Designing a nanobody against cystatin-B

A binding site that mixes charged and greasy groups poses a chemical problem: a binder must cover the nonpolar surface without stranding polar groups away from water. This site on cystatin-B, a cysteine protease inhibitor from Clupeocephala fish, combines a helix bearing both acid and base, strands with aromatic and polar side chains, and largely nonpolar loops.

The target sequence: MQSLVNWRVFISFLVIFYQQNVVEVEMCGGLTEVEQADEAVQKICDAMKPLAEQKTGRNFEVFTAENYKTQVVAGTNYFIKVYVGGNEYVHLRVYEKLPAYGGTLELTDLQHPKTQNDSIEYF

The starting nanobody: QLQLVESGGGLVQAGGSMRLSCAASGSILNYVMGWHRQAPGKQRELVAAIRAEYTYYDDSVKGRFTISRDNTKNTVYLQMNSLKVEDTAVYYCARALSWIILENAYWGQGTQVTVSS

This is the structural model for those sequences.
């Protein structure tokens, strides 16, 4: 009886905490406002470029980060709008692990083709 | 431009404790706030960092140092316990986008911590 009651209280607490987090993520997909890319974001893009070329079957002579949004997780998700020449863009989703887990970058997903008018959205 | 001001450093005997503070002139919300240190002749190294509820500690300080923050005061703290002579360094506060990529991070001027035997 006591173990079952404690388990119900524990589950209720987790559900409330989960609902709060889901609501925060769902309002903007959990993304920050858009920011202009800088040298740090460009380094992230440069590290992801070989994987983006592999996924798209393209060789990108231009791969310039333009702007981005982030999402706080255990680590960081970056959603980056990358100019690839012409009127052609790629949106990258990149996961940075916490330093405790190696601190590596992963290309989680990619959207291509995109255009200059496509806003960064959660994906 | 964001300014970071460290305080709380000084001279302490080995085994002692010290608390560093870093006051930011703007928001620290949604950024990685970190403490780095640089001993003479060595490269600057990450000691501890925090973003939201997630923290990181270098293995050399785990169990001895605690990072914390007060978002309403835009202030980050480093509680240093069981200090060793090897902890002697200039300690810098940083605000960065990334846990590991520090280009365009904002840095404070540093505060000296000296641990004597």
């Amino acid at each position: 009886m006591q173990s079952l009651v404690n388990w119900r209280v524990f589950i209720s607490f987790l559900v409330i905490f989960y609902q709060q987090n889901v609501v925060e993520v769902e309002m903007c997909g959990g993304l920050t406002e858009v920011e202009q890319a800088d040298e740090a974001v460009q380094k992230i893009c440069d590290a992801m470029k070989p994987l983006a070329e592999q996924k798209t079957g393209r060789n990108f002579e231009v791969f310039t980060a333009e702007n981005y949004k982030t999402q706080v997780v255990a680590g960081t998700n970056y959603f980056i709008k990358v100019y690839v020449g012409g009127n052609e863009y790629v949106h990258l989703r990149v996961y940075e692990k916490l330093p405790a887990y190696g601190g590596t970058l992963e290309l989680t997903d990619l959207q291509h083709p995109k255009t200059q008018n496509d806003s960064i959205e959660y994906f | 431009q964001l300014q970071l001001v460290e305080s709380g450093g000084g001279l302490v005997q080995a085994g002692g404790s010290m608390r560093l503070s870093c006051a930011a002139s703007g928001s620290i919300l949604n950024y990685v706030m970190g403490w780095h240190r640089q001993a003479p002749g060595k490269q600057r190294e990450l000691v501890a960092a925090i973003r939201a509820e997630y923290t990181y500690y270098d293995d050399s300080v785990k169990g001895r140092f605690t990072i914390s923050r007060d978002n309403t005061k835009n202030t980050v703290y480093l509680q240093m316990n069981s200090l060793k002579v090897e902890d002697t360094a200039v300690y810098y506060c940083a605000r960065a986008l990334s846990w590991i990529i520090l280009e365009n991070a904002y840095w404070g001027q540093g505060t000296q911590v000296t641990v004597s035997s």

Residues are numbered sequentially along each chain, not by an antibody scheme. In each trial, a script mutated the best design so far, called the baseline. All structures and outcomes here were computed predictions, not measurements.

Trial 1 combined Y54I and I100N. In the binder's CDR2, Y54 lay against target V72, V73, A74 and L98, while CDR3's I100 touched target G103 and made a backbone hydrogen bond to E96. The variant was predicted to be a much weaker binder than the baseline. It could not be placed reliably on the target. Losing the broad tyrosine ring may have mattered, but the two effects could not be separated.

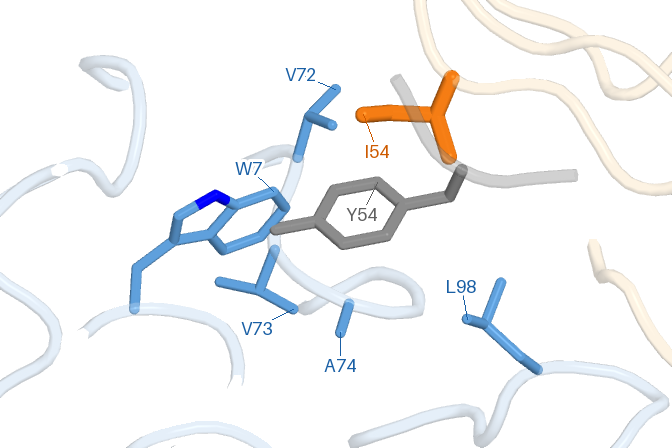
Y54I is shown with the old side chain in gray, the new in orange, and target residues including V72, V73, A74 and L98 in blue. Each close-up shows one of several predicted models, with close polar atoms joined by dashes; the text counts only contacts that most of the models share.

Trial 2 paired Y56L with E103L. Binder Y56 rested on target P99, and binder E103 met the target helix at E39, A40 and K43, forming a salt bridge with the lysine. With these mutations, recognition was expected to deteriorate sharply. No dependable complex emerged to show which leucine was responsible.

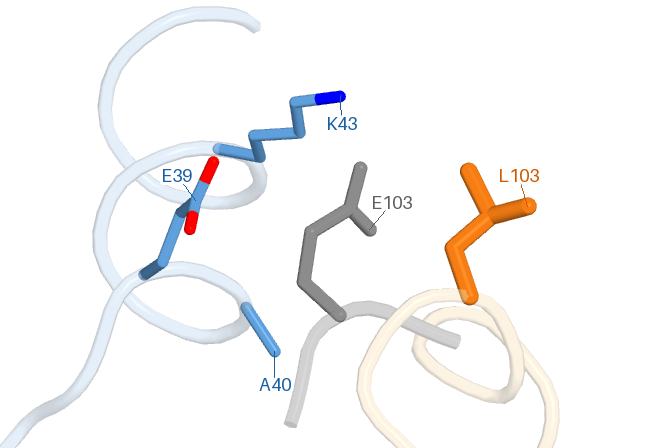
E103L is overlaid on the earlier pose beside target E39, A40 and K43.

Trial 3 made Y31Q and E103D. Binder Y31, in CDR1, only grazed target E35, while binder E103 sat near both the attractive K43 and the repulsive E39 of the target. The model suggested that the target would find this a looser partner. Its position was uncertain, though a shorter acid might have retained the repulsion while reaching the lysine less easily.

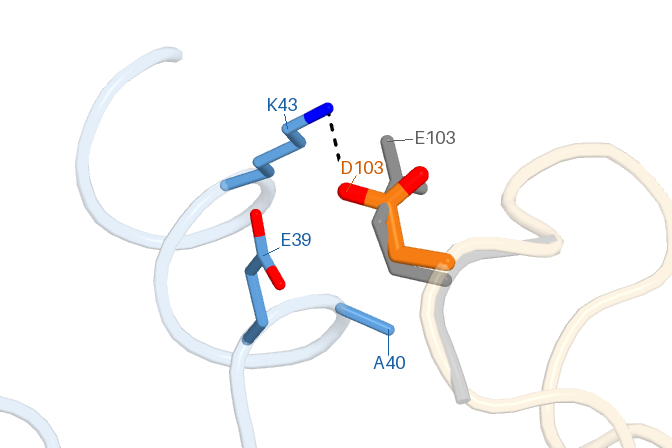
E103D is shown with target E39, A40 and K43.

Trial 4 introduced R51N and N104Q. Binder R51 touched target V72 and hydrogen-bonded to T76, and binder N104 hydrogen-bonded to target D38. Checked in silico, the pair looked like a major downgrade. There was no trustworthy structure, but hydrogen bonds depend on reach, and both mutations altered side-chain length.

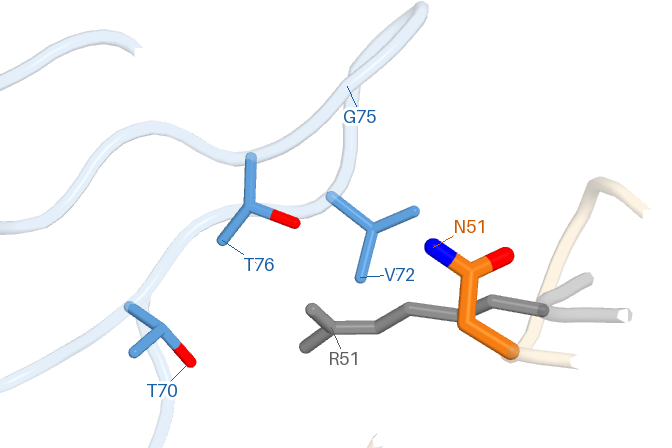
R51N is shown with target T70, V72, G75 and T76.

Trial 5 brought Y56D and L97V. Binder Y56 leaned on target P99, and CDR3's L97 contacted the target's strand tyrosines Y68 and Y78. Per the model, the pair greatly enhanced recognition, and it became the baseline. D56 still met the proline, while V97 kept only Y68. Elsewhere, binder W99 gained a hydrogen bond to target T76, binder E103 no longer sat so close to the charge of target E39, and binder Y54 lost target L98. Smaller side chains may have let the loops settle differently, although neither mutation could be credited alone.

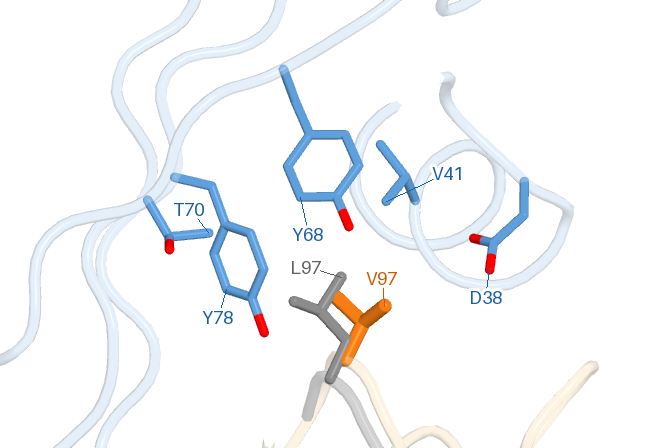
L97V is shown with target residues including Y68, T70 and Y78.

Trial 6 joined R51N to I100L. Binder R51 now hydrogen-bonded to both target T70 and T76, and binder I100 touched target G103. Predicted binding went down steeply. The model found no convincing arrangement. As in trial 4, asparagine was plausibly too short to replace arginine's bonds.

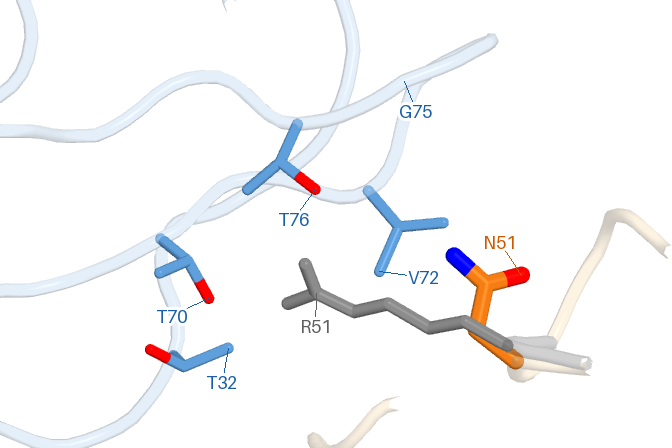
R51N is overlaid on the earlier pose near target T70, V72 and T76.

Trial 7 tested N30L with the reversion V97L. Binder N30 contacted target T32, and binder V97 contacted target Y68. This variant was a far weaker binder than the baseline in the prediction. L30 only brushed T32, and L97 regained target Y78, but the hydrogen bonds from binder R51 to target T70 and binder W99 to target T76 disappeared. Together with trial 5, this hinted that extra bulk at 97 disturbed nearby bonds, though N30L may have contributed.

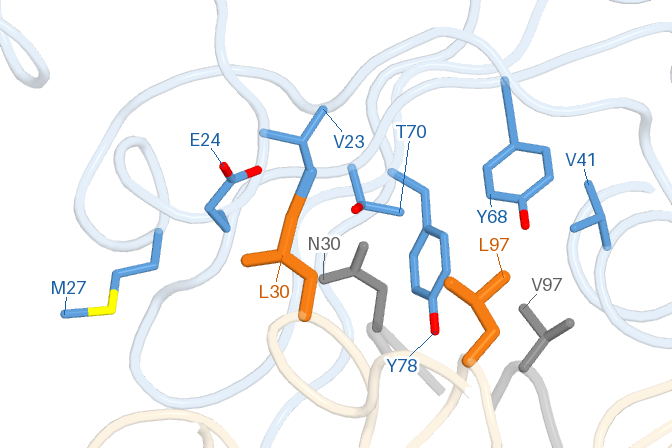
V97L and N30L are shown with target residues including M27, Y68, T70 and Y78.

Trial 8 made A52L alone, at a CDR2 alanine that skimmed target V72. Recognition was predicted to deteriorate. The leucine made fuller contact with V72, but binder N30 lost target T32. Added bulk in one loop seemingly came at the expense of another.

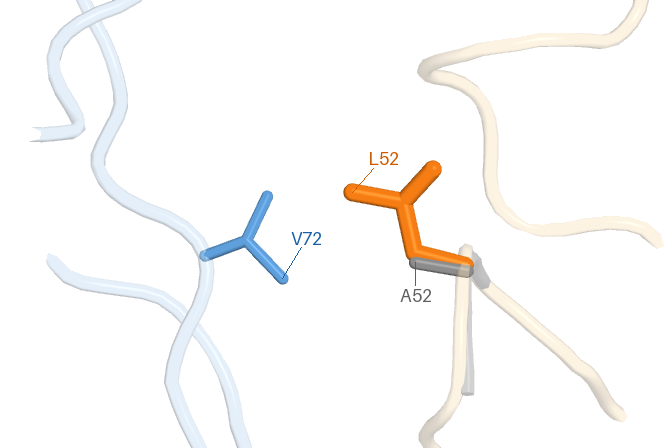
A52L is shown beside target V72, with the old binder overlaid on the new pose.

Trial 9 was S98D, at a CDR3 serine that hydrogen-bonded to target E96. The target was expected to find this a much looser partner. No reliable geometry resulted, but chemistry suggested a cause: aspartate replaced a hydrogen-bond donor with a negative charge beside another acid.

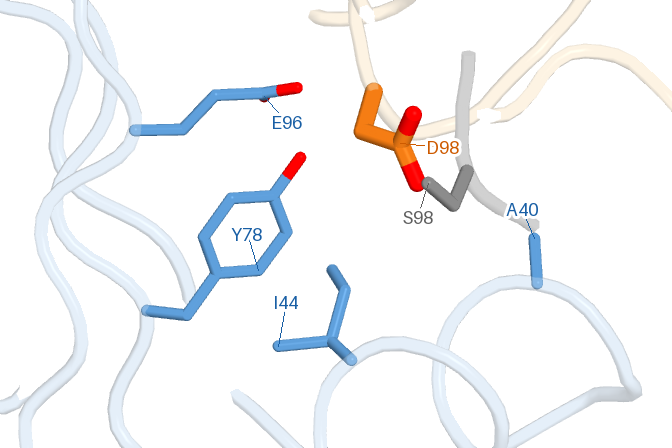
S98D is shown with target A40, I44, Y78 and E96.

Trial 10 combined D56E and S98N, changing the binder's aspartate against target P99 and its serine bonded to target E96. In silico, this looked like a large downgrade. The binding mode was unresolved. Asparagine is neutral, so position 98 might have been limited by size as well as charge, but the longer acid at 56 clouded that inference.

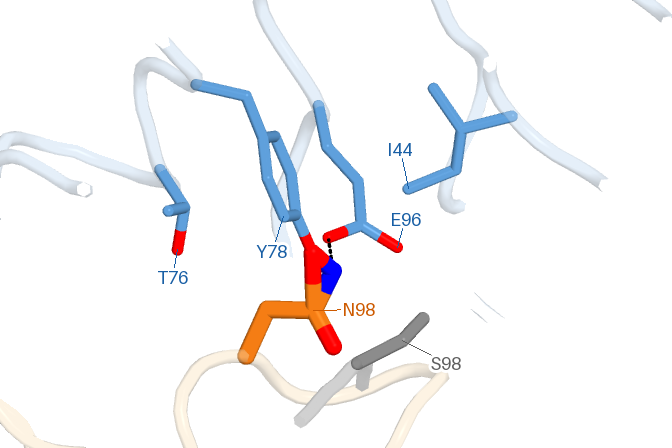
S98N is shown with target I44, T76, Y78 and E96.

Trial 11 paired I100V with L102E. Binder I100 touched target G103, whereas binder L102 had no consistent partner. Per the model, the pair severely impaired recognition. E102 formed a salt bridge with target K43, and V100 only grazed target E96. Some contacts appeared elsewhere, but binder R51 lost its bond to target T70, and binder W99 and I101 lost contact with target G75 and A40, respectively. The new salt bridge apparently could not pay for that rearrangement.

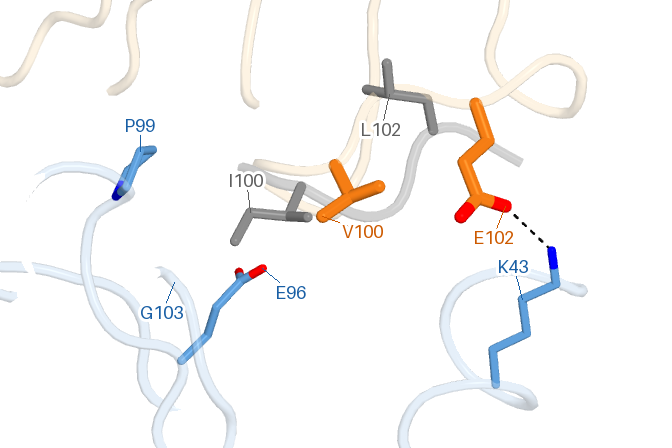
I100V and L102E are shown with target K43, E96, P99 and G103.

Trial 12 made R51L and Y54I. Binder R51 bonded to target T70 and T76, and binder Y54 covered target V72, V73 and A74. Computed binding fell a long way. The complex could not be modelled with confidence. Both replacements were greasy enough for this patch, but probably could not stand in for arginine's hydrogen-bond donors and tyrosine's flat face.

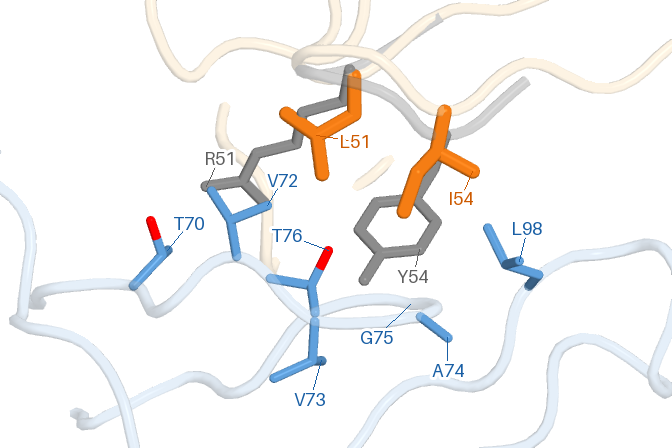
Y54I and R51L are overlaid on the earlier pose near target T70, V72, V73, A74 and T76.

Trial 13 was E103V. The binder's glutamate lay against target E39, A40 and K43, still salt-bridged to the lysine. The variant was predicted to be a stronger binder than the baseline, and replaced it. Valine kept those helix contacts without the bridge, while the binder's framework L46 reached target P99 and its D56 reached target A100. A compact, neutral residue may have suited a surface flanked by acids. Leucine had fared differently in trial 2, but it was larger and came with another mutation.

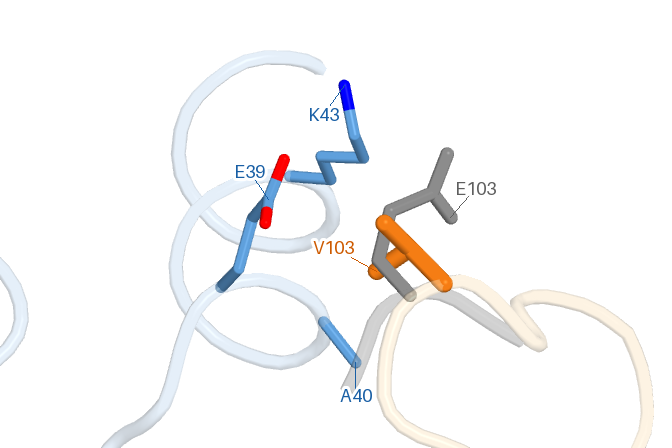
E103V is shown with target E39, A40 and K43.

Trial 14 tested D56Y and I100V. Binder D56 touched target P99 and A100 and hydrogen-bonded to the latter's backbone. Binder I100 now nestled among target E96, P99, G103 and L105. With these changes, recognition was expected to worsen. Y56 kept both neighbors but lost the backbone bond, V100 retained only P99, and binder L46 left that proline. These losses probably outweighed gains elsewhere, including a hydrogen bond from binder Y31 to target E35.

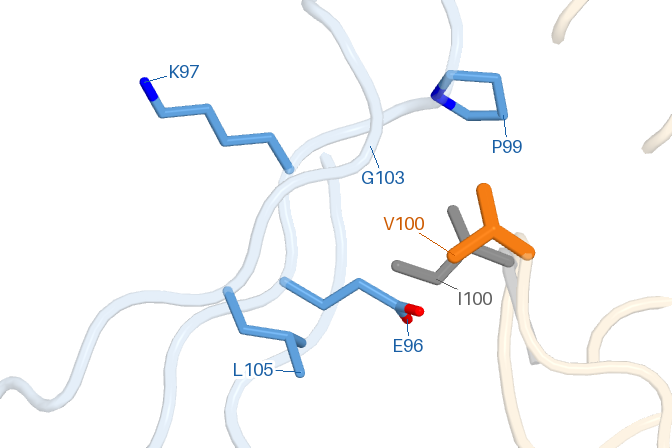
I100V is shown with target E96, K97, P99, G103 and L105.

Trial 15 was W99K. This CDR3 tryptophan contacted target G75, E96, L98 and P99, with hydrogen bonds to G75, T76 and E96. The model made the variant a far looser partner for the target. It gave no credible placement. Lysine might have complemented the acid, but a flexible chain presumably could not fill the space of a broad, rigid ring.

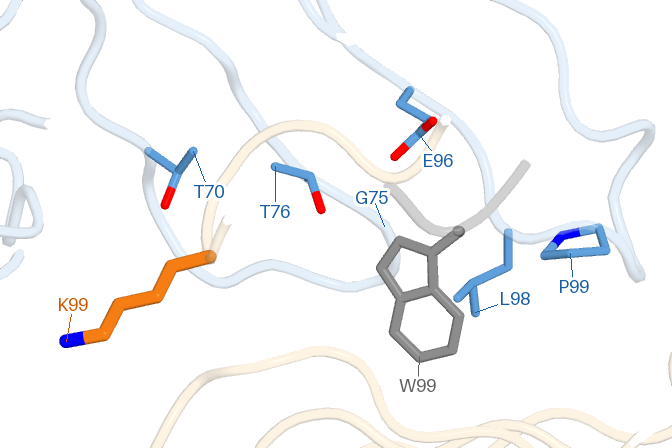
W99K is overlaid on the earlier pose near target G75, T76, E96, L98 and P99.

Trial 16 made I100N alone, replacing the binder's isoleucine among target E96, P99, G103 and L105. Checked in silico, it looked like a severe downgrade. The binder shifted, leaving N100 in only faint contact with target E96. Binder R51 and D56 lost their bonds to target T70 and A100, and binder L46 lost target P99. The amide seemed to have surrendered nonpolar contact without finding polar partners.

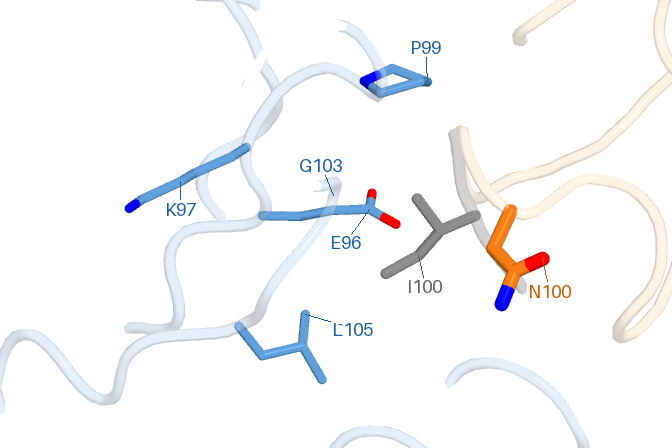
I100N is shown with target E96, K97, P99, G103 and L105.

Trial 17 combined A96S with I100N. Binder A96 had no persistent target contact, and binder I100 again started among target E96, P99, G103 and L105. Per the model, the pair enhanced recognition, and it became the baseline. N100 now made backbone and side-chain hydrogen bonds to target E96, bonded to the backbone of target K97, and touched G103. Only the serine distinguished this from trial 16, yet it had no steady target contact either. It may have shaped CDR3 so that the amide could engage, but the contacts did not show how, and A96S was never tried alone.

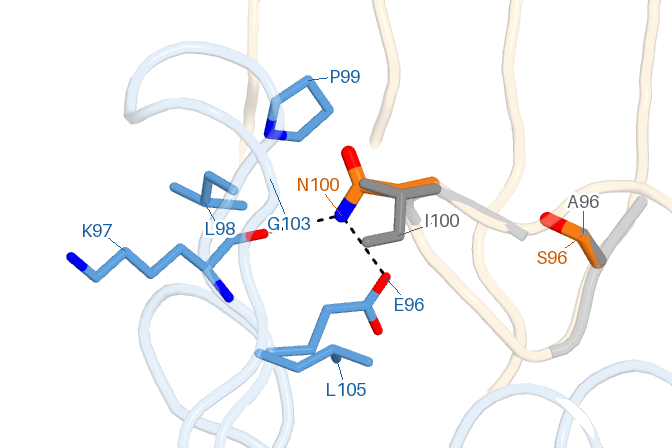
I100N and A96S are shown with target residues including E96, K97 and G103.

That design was the overall best, carrying Y56D, A96S, L97V, I100N and E103V. Its interface was confidently modelled, and its predicted binding was far better than the starting design's.

The final sequence: QLQLVESGGGLVQAGGSMRLSCAASGSILNYVMGWHRQAPGKQRELVAAIRAEYTDYDDSVKGRFTISRDNTKNTVYLQMNSLKVEDTAVYYCARSVSWNILVNAYWGQGTQVTVSS

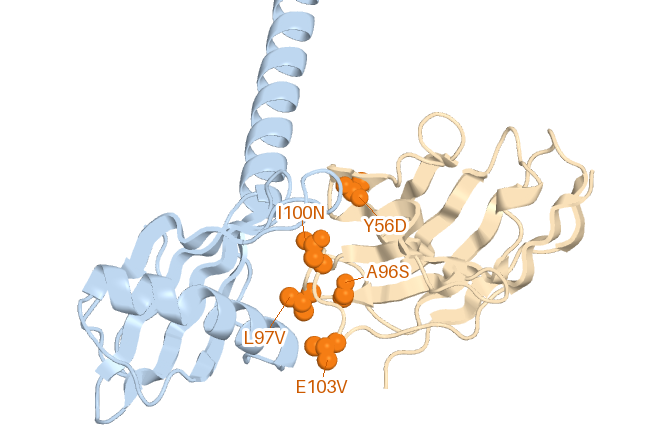
The final complex is shown with the target in pale blue, the binder in pale orange and the side chains that differ from the start as orange spheres.

The predictions favored a binder built around tryptophan at 99, lying against target G75, E96, L98 and P99, and a small hydrogen-bond donor, serine, at 98 facing target E96. In CDR2 they favored a long donor, arginine, at 51 for target T70 and T76, an aromatic ring at 54 over target V72 to A74, and aspartate at 56 for the backbone of target A100, although these positions were only changed in paired mutations.

Compact valines were preferred at binder 103, against the target helix, and, less certainly, at 97, against target Y68. Binder position 100 did well with isoleucine, and better with asparagine only when serine occupied binder 96. The predictions argued against an acid at binder 98, lysine in place of the tryptophan, extra bulk at 52 or 97, and new contacts bought at the cost of the existing hydrogen bonds.